The target is a DUF3088 family protein from Bacteroidota.

Target sequence: MALKATIHKDRLFLLNPNFKDERLGAESQFYFCPFNAMLEGVLHYYPELKDKLDITYVDFPRPRKPIIHFLGEENQGTPVLVLPSGQEHSTQLPVQQYRENRFIHGSEGIAAYLAEKYGIALIHP

Starting nanobody, numbered sequentially rather than by an antibody scheme: QVQLQESGGGLVQAGGSLRLSCAASGSLSDYPEAGWYRQAPGKQREFVAISHGGILNAAGSVKGRFTISRDNAKNTVYLQMNSLEPEDTAVYYCNVDNGRKAYWGQGTQVTVSA

The predicted pose of the binder on its target:
């Protein structure tokens, strides 16, 4: 088993829209995740971010192997951003750690990190 | 971080009922998703029931017999199990999920005798 933990750019994991959640019923209802959609909007507003981030899309069902590779089975939620090795950040950001990998879960925390590092606008309170 | 503890399992005769409880150490109102899963010997863990954003549902194999509910005031998720069959024998696990991280209980054994 070869686990790769080294990354050189911020890696943003997003969830593909238009997914089914069979647990919610027999209706073939399609969903999107509002938290992932918010970051898609950020990428739309600031398309230069696409050159600065490694963006990986995952499908709704678990296991989400690309995320597990960095963050383990308990940290598969999206959106999630994995910081590059040695990245400095303010102590106010909600950075978590799994082994050698530091990450931020959630659209608000990720947007704050992107504003701090890349100078895009802050999320409006 | 929330901790979950299942209870209410045990031995019951086929046709009987059990009510499982899943007590959370923190506020369940922070977790839009709560669910029940089960794992029988030699099988993979499988979905049983879910509560998400006001939607309640159960897997087809237990639909009409098992009902999930939650009581946010007591920080507890329940699974009412009626008309139990020997095939329902398994360890039952609850989980909650806030969109960022899932938390799992340790499980409670349910054994249904013929």
């Amino acid at each position: 088993m070869a686990l790769k933990a080294t990354i050189h750019k911020d890696r943003l994991f997003l969830l593909n829209p238009n997914f089914k959640d069979e647990r919610l019923g027999a209706e073939s209802q399609f969903y999107f995740c509002p938290f992932n959609a918010m970051l898609e909007g950020v990428l739309h507003y600031y398309p230069e971010l696409k050159d600065k981030l490694d963006i990986t899309y995952v499908d709704f069902p678990r296991p989400r192997k690309p995320i597990i590779h960095f963050l383990g089975e308990e940290n598969q939620g999206t959106p999630v951003l994995v910081l590059p090795s040695g990245q400095e950040h303010s102590t106010q950001l909600p950075v978590q750690q799994y082994r050698e990998n530091r990450f931020i879960h959630g659209s608000e925390g990720i947007a704050a990190y992107l504003a701090e590092k890349y100078g895009i606008a802050l999320i409006h309170p | 971080q929330v901790q979950l503890q299942e209870s209410g399992g045990g031995l019951v005769q086929a046709g009987g009922s059990l009510r499982l409880s899943c007590a959370a150490s923190g506020s369940l109102s922070d977790y839009p998703e709560a669910g029940w899963y089960r794992q029988a010997p030699g099988k993979q863990r499988e979905f049983v029931a879910i509560s998400h954003g006001g939607i309640l549902n159960a897997a087809g194999s237990v639909k009409g017999r098992f009902t999930i509910s939650r009581d946010n005031a007591k920080n507890t998720v329940y699974l009412q199990m009626n008309s139990l069959e020997p095939e329902d024998t398994a360890v039952y696990y609850c989980n909650v999920d806030n969109g960022r991280k899932a938390y799992w209980g340790q499980g409670t054994q349910v054994t249904v005798s013929a």

Every structure and outcome here is a computed prediction, and none comes from a binding experiment.

## Design 1: A102V

Problem: What happens when A102V puts a branched side chain into the binder's CDR3 loop?

Solution: The prediction comes out about level. A102 has no steady partner, and valine only grazes target R62, whose charge it cannot complement. The starting design remains the incumbent, the best so far.

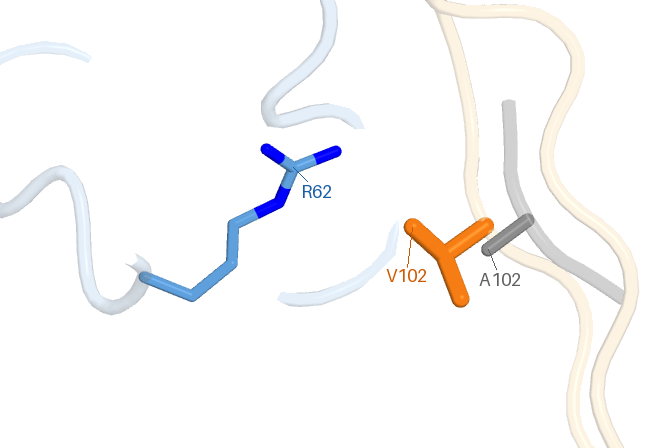
A102V beside target R62, with the old side chain in gray, the new one in orange and the target in blue. Each close-up shows one of several predicted models, with close polar atoms joined by dashes; the description keeps to bonds found in a majority of the models.

## Design 2: N57T

Problem: Can one small polar residue stand in for another, with N57T in CDR2?

Solution: This design comes out far behind in the prediction and is dropped. N57 hydrogen-bonds to the backbone of target R23 and rests against target L24. Threonine may lack the reach for that bond, but the variant has no reliable pose in which to check.

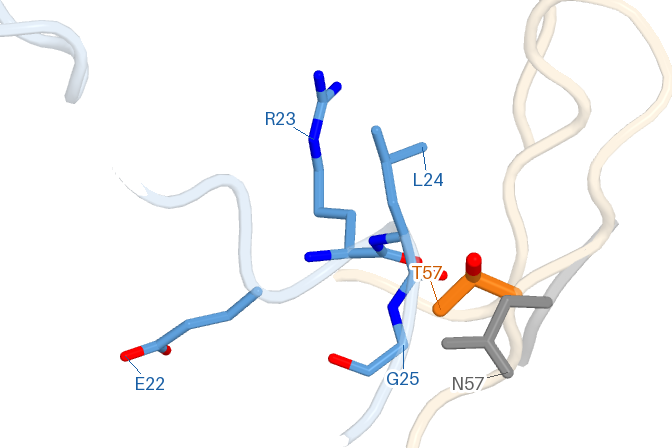
N57T, laid onto the earlier design's pose, near target E22, R23, L24 and G25.

## Design 3: H52L and R100Q

Problem: How do H52L in CDR2 and R100Q in CDR3 fare together?

Solution: The pair comes out ahead in the prediction, and both changes enter the incumbent. Like the histidine before it, L52 lies against target L24, a natural partner for a hydrophobic side chain. Q100 keeps a backbone hydrogen bond to target H105, while its packing shifts from H105 to target G106. Since the changes arrive together, neither can claim the gain alone.

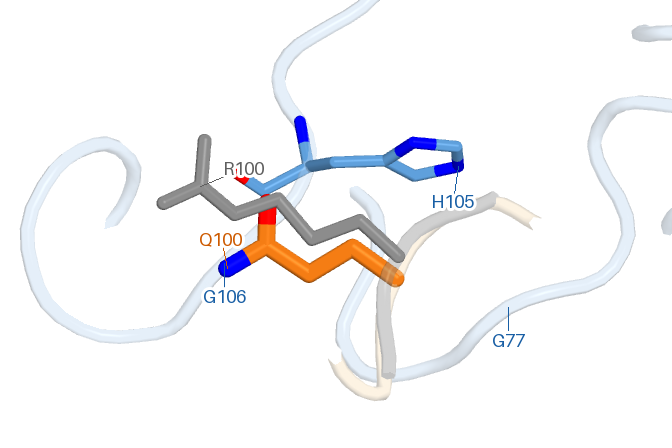
R100Q with target G77, H105 and G106.

## Design 4: A102L

Problem: What does a larger hydrophobic residue do in CDR3, with A102L?

Solution: The prediction is roughly a tie, so alanine stays. Where alanine makes no lasting contact, leucine brushes target R62 and E74. Both are charged and probably offer it little.

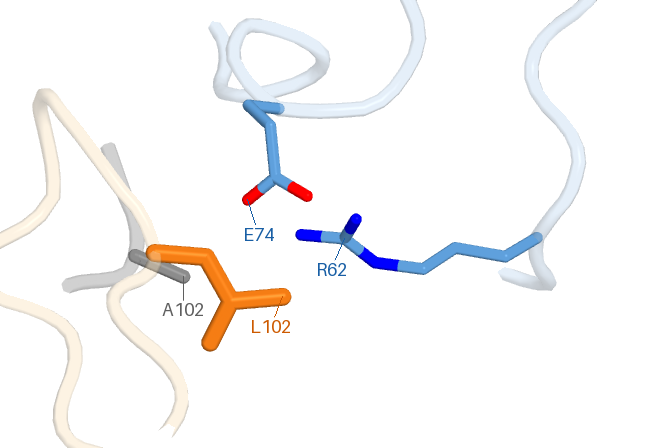
A102L with target R62 and E74.

## Design 5: N57E and N98F

Problem: What comes of combining N57E in CDR2 with N98F in CDR3?

Solution: The prediction puts this design far behind, and neither change is kept. In the incumbent, N57 bonds to the backbone of target R23 and touches target L24, while N98 skims target F35. The variant cannot be placed with confidence. Design 2 casts suspicion on losing N57, but the bulky F98 could also be responsible.

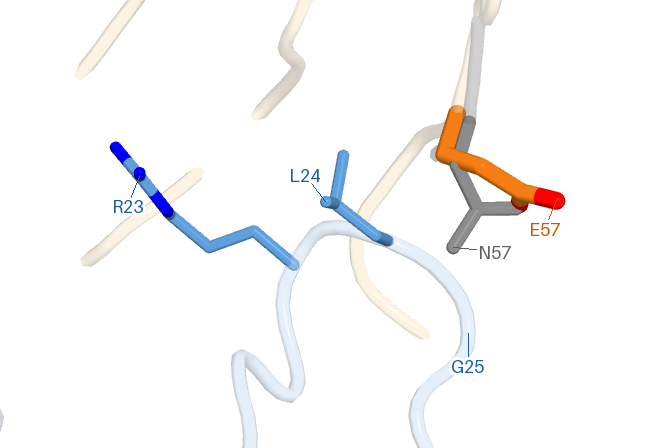
N57E with target R23, L24 and G25.

## Design 6: A102E

Problem: How does CDR3 take a negative charge, with A102E?

Solution: It comes out ahead in the prediction and becomes the incumbent. Unlike the idle alanine, E102 forms a salt bridge with target R62 and a hydrogen bond to the backbone of target Q76. Valine and leucine make no real difference here, which suggests that complementary charge matters more than size.

Nearby, binder Q100 gains a bond to the backbone of target S107, and binder K101 now bonds to target Q96 and leans on target H105. Binder N57 loses its packing against target L24.

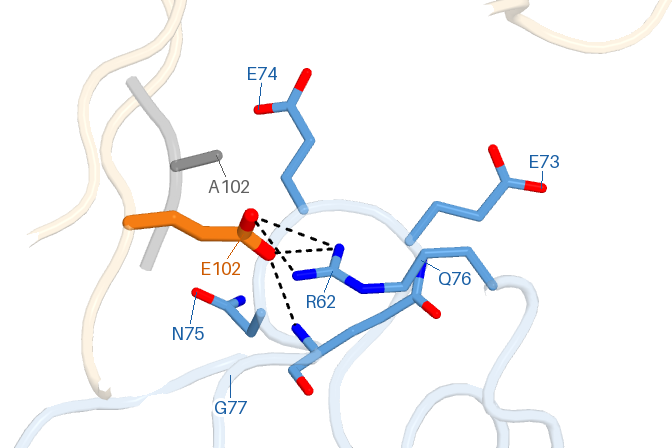
A102E with target R62 and the stretch from E73 to G77.

## Design 7: D30R

Problem: What does reversing a charge in CDR1 do, with D30R?

Solution: The design falls behind in the prediction, so D30 stays. Neither residue holds a steady contact with the target. Elsewhere, binder E102 loses its bond to the backbone of target Q76, and binder W104 loses its packing against target E74. The local contacts do not explain why.

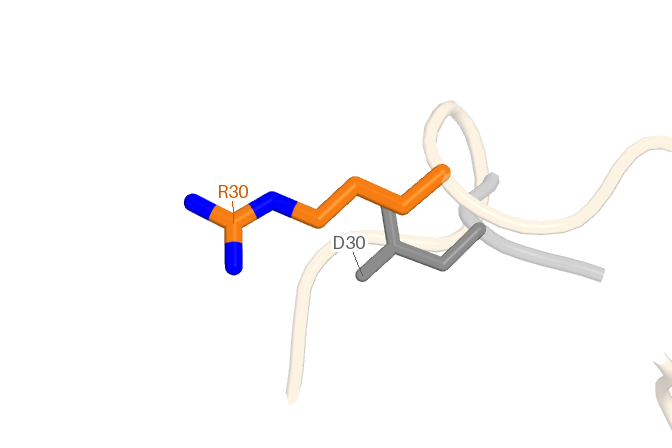
D30R, with no target residue close enough to draw.

## Design 8: E33W

Problem: How does an aromatic ring compare with an acid in CDR1, with E33W?

Solution: Tryptophan comes out behind in the prediction and is set aside. It lies against target R23 and L24 but gives up the salt bridge between E33 and R23. Binder I50 and L52 also lose their packing against target L24, and binder K101 its bond to target Q96. The ring seems to displace useful contacts while removing a charge pair.

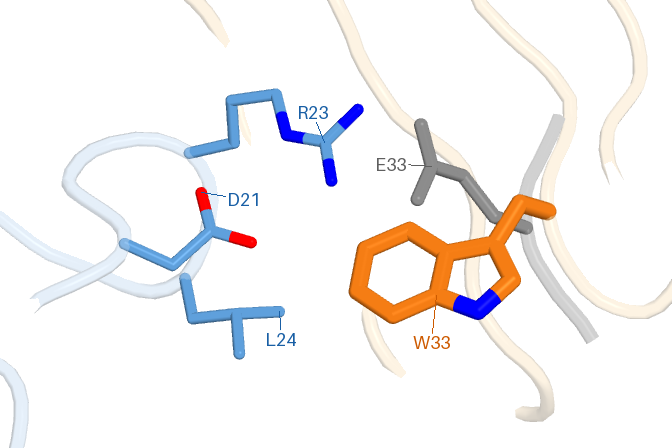
E33W with target D21, R23 and L24.

## Design 9: Q100H

Problem: What happens when Q100H swaps a CDR3 amide for a polar ring?

Solution: In the prediction it lands far behind, and glutamine stays. Q100 nestles against target F35 and G106 and hydrogen-bonds to target S107, including its backbone. H100 instead sits against target H105 and G106, with a backbone-to-backbone bond to target G77. Binder K101 loses its contacts with target Q96 and H105, and binder E102 its bond to target Q76. The rigid ring apparently cannot reproduce glutamine's bonds and unsettles the loop.

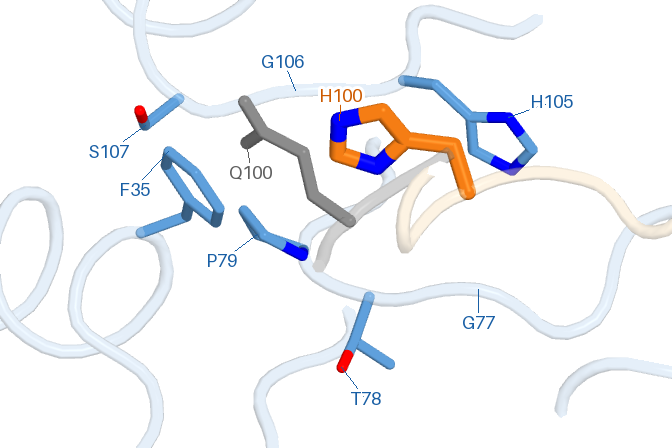
Q100H with target residues including F35, G77, H105, G106 and S107.

## Design 10: G99I

Problem: What does a hydrophobic side chain bring to CDR3, with G99I?

Solution: This change comes out behind in the prediction and is not kept. G99 lightly touches target C33, F35 and T78, whereas isoleucine settles against F35. That looks like a good chemical match, but in this version of the loop it may not repay the loss of glycine's flexibility.

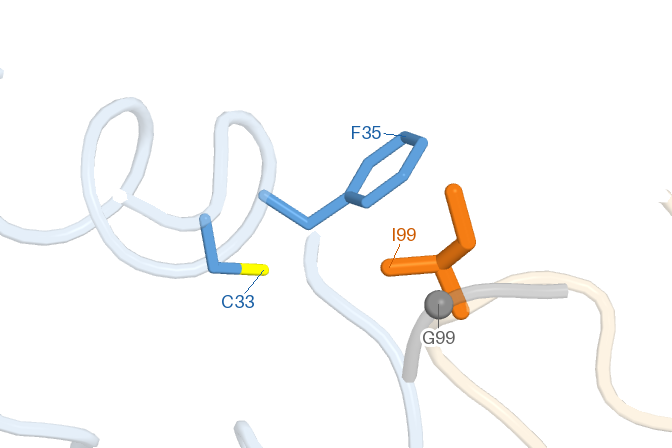
G99I with target C33 and F35.

## Design 11: L52F

Problem: Does it matter if L52F makes this CDR2 position aromatic?

Solution: The two designs come out about even in the prediction, and the incumbent keeps leucine. Both side chains rest against target L24, so either hydrophobic shape appears to serve.

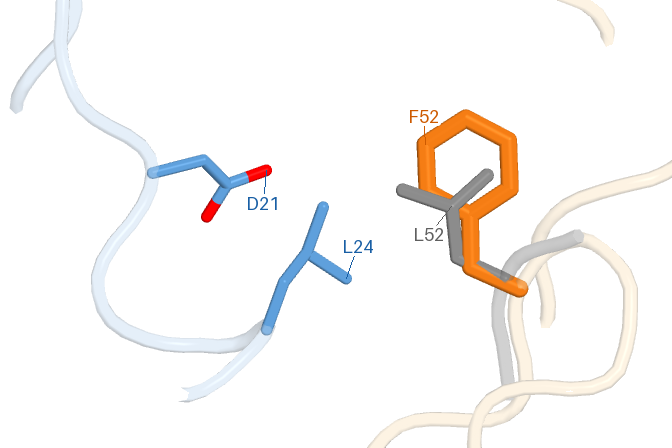
L52F with target D21 and L24.

## Design 12: G99N

Problem: How does a polar side chain fare in CDR3, with G99N?

Solution: Asparagine trails the incumbent in the prediction, so glycine remains. Like isoleucine, it replaces light contacts with target C33, F35 and T78 with firmer packing against F35. Similar results from such different side chains hint that the loop, as it stands, needs glycine's small size or backbone freedom.

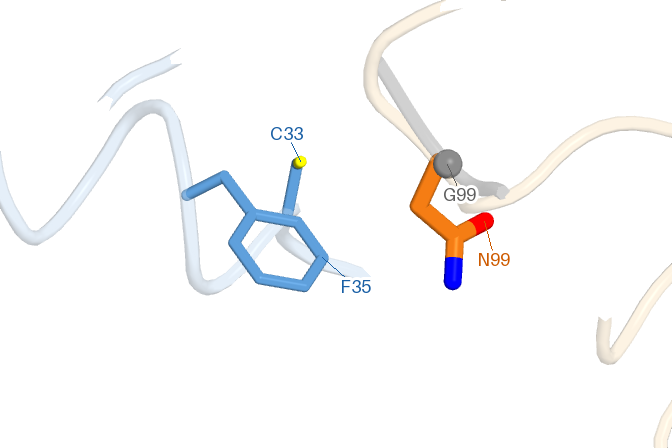
G99N with target C33 and F35.

## Design 13: Q100W

Problem: What follows when Q100W puts the largest side chain into CDR3?

Solution: It comes out far behind in the prediction and is discarded. W100 lies against target H105 and G106, with a backbone hydrogen bond to H105, but lacks glutamine's contacts with target F35 and S107. Binder K101 switches its bond from target Q96 to N75, binder E102 loses its bond to target Q76, and the salt bridge from framework R45 to target E74 breaks. As with histidine, a ring seems to pull the loop out of position.

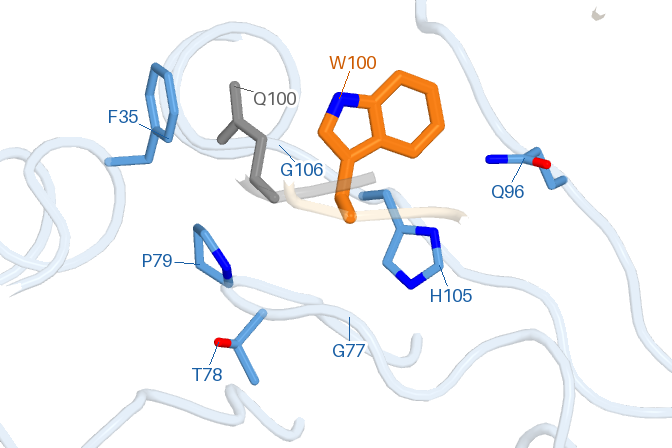
Q100W with target residues including F35, Q96, H105 and G106.

## Design 14: K101G

Problem: What happens when K101G removes a CDR3 side chain altogether?

Solution: The design moves ahead in the prediction and takes over as incumbent. Lysine bonds to target Q96 and leans on target H105, while glycine merely grazes H105. Binder E102 also loses its bond to target Q76.

In exchange, binder Q100 now touches target E108 and bonds to its backbone, and binder W104 bonds to the backbone of target E74. Glycine plausibly lets its neighbors fit better, which can outweigh a side chain's own contacts.

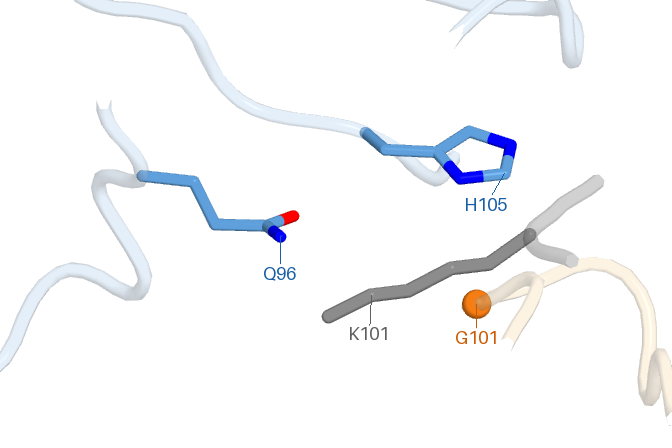
K101G with target Q96 and H105.

## Design 15: N98G

Problem: How does CDR3 respond to another glycine, with N98G?

Solution: The prediction places it ahead, and the change is carried forward. Position 98 only skims target F35 before and after, but its surroundings rearrange. The backbone of binder G99 now hydrogen-bonds to the backbones of target S107 and E108, both in a helix, and binder P32 meets target F35.

Binder Q100 gives up its packing against target F35 and G106 and its bond to the S107 backbone. Glycine can adopt backbone angles that most residues cannot, and this may be what lets the loop meet the helix.

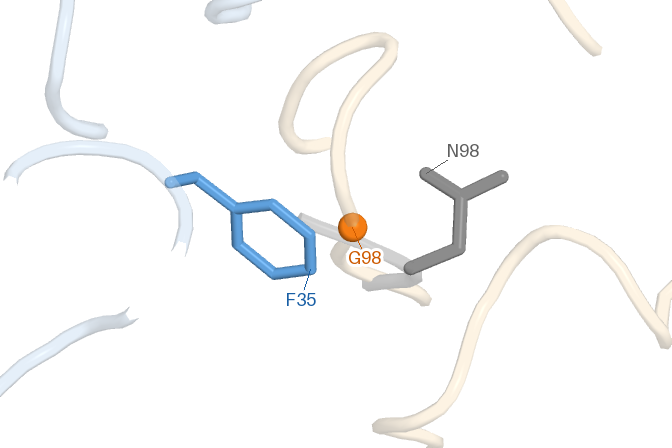
N98G with target F35.

## Design 16: G101E

Problem: What does an added acid do in CDR3, with G101E?

Solution: It drops far behind in the prediction, and G101 stays. Glycine brushes target H105 and G106, and glutamate only brushes H105. Binder G99 loses its backbone bonds to target S107 and E108, binder P32 leaves target F35, and binder Q100 regains the contacts it gave up in design 15. With glycine ahead of both lysine and glutamate, loop shape probably matters more here than charge.

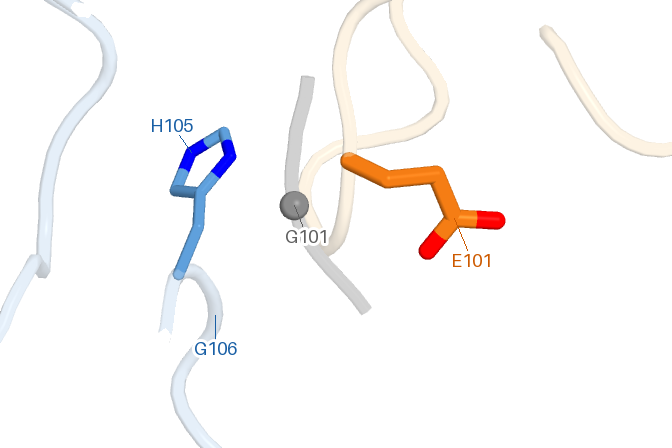
G101E with target H105 and G106.

## Design 17: G99Y

Problem: How does the now glycine-rich CDR3 handle an aromatic ring, with G99Y?

Solution: The prediction is close to a draw, leaving the incumbent unchanged. Y99 keeps glycine's backbone bonds to target S107 and E108 and adds packing against target P34, F35, M38 and E108. Binder D97 also reaches F35, yet the extra contact brings no clear gain. Isoleucine and asparagine fall behind in a loop without G98 and G101, so those glycines may be what makes room for a side chain.

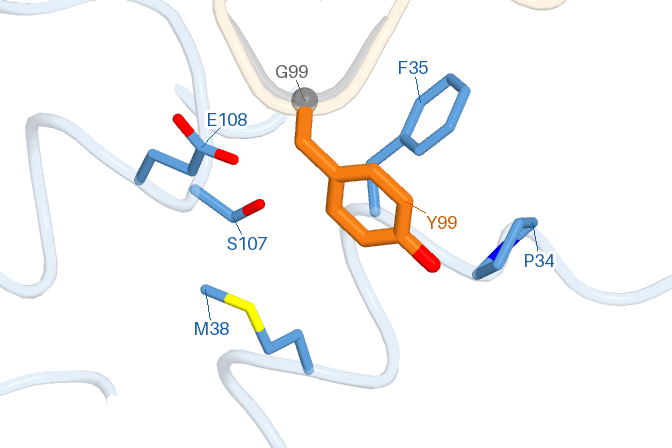
G99Y with target P34, F35, M38, S107 and E108.

## Design 18: G98L and G99Y

Problem: What happens when G99Y is paired with G98L next door in CDR3?

Solution: Together they come out far behind in the prediction, and neither is kept. Like glycine, L98 hardly meets target F35. Y99 rests against F35, but the backbone bonds to target S107 and E108 are gone, and new packing between binder W104 and target E74 does not compensate. Since G99Y alone is about neutral, G98L is the likely cause, perhaps by preventing the bend those bonds require.

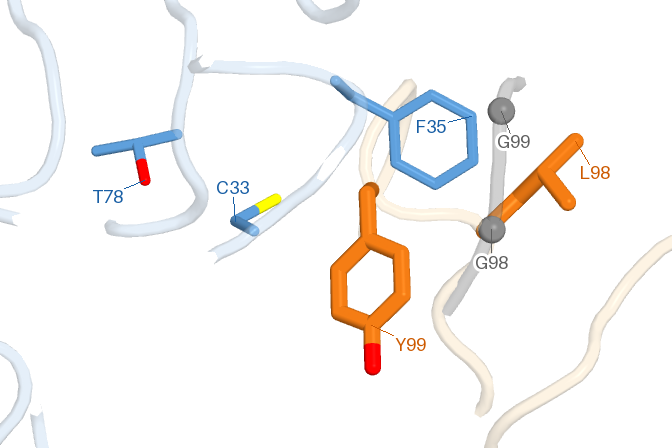
G98L and G99Y, with the old binder laid onto the new pose, near target C33, F35 and T78.

## What this target wants

The best design overall is design 15, which carries H52L, N98G, R100Q, K101G and A102E. It comes out far ahead of the start in the prediction, with a confidently modelled interface.

Final sequence: QVQLQESGGGLVQAGGSLRLSCAASGSLSDYPEAGWYRQAPGKQREFVAISLGGILNAAGSVKGRFTISRDNAKNTVYLQMNSLEPEDTAVYYCNVDGGQGEYWGQGTQVTVSA

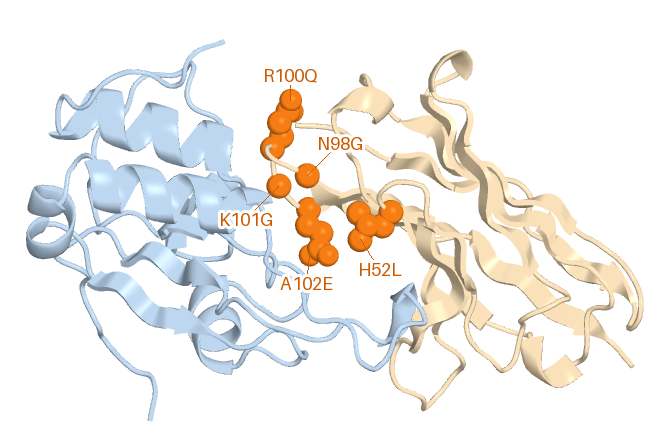
The whole final complex, with the target in pale blue, the binder in pale orange and side chains that differ from the start as orange spheres.

Around target R23 and L24, the predictions favor a mix of polar and hydrophobic partners. Binder E33 supplies a salt bridge to R23, Y37 a hydrogen bond, and N57 a bond to its backbone. Binder F47, I50 and L52 provide the packing, with phenylalanine about as good as leucine at 52.

Elsewhere they favor complementary charges, with an acid at binder position 102 facing target R62, and binder R45 paired with target E74. Binder Q1 and P32 add packing against target P94 and F35, respectively.

In CDR3, the predictions favor glycine at 98 and 101, apparently so that the backbone at 99 can bond to target S107 and E108. In that setting, either glycine or tyrosine serves at 99. Glutamine is preferred to rings at 100, although that comparison precedes the loop's rearrangement.

The predictions argue against replacing binder N57, trading the E33 salt bridge for bulk, putting arginine at 30, or restoring side chains at 98 and 101. Extra packing alone earns little in these models, which favor matched charges and a loop free to bring its backbone to the target.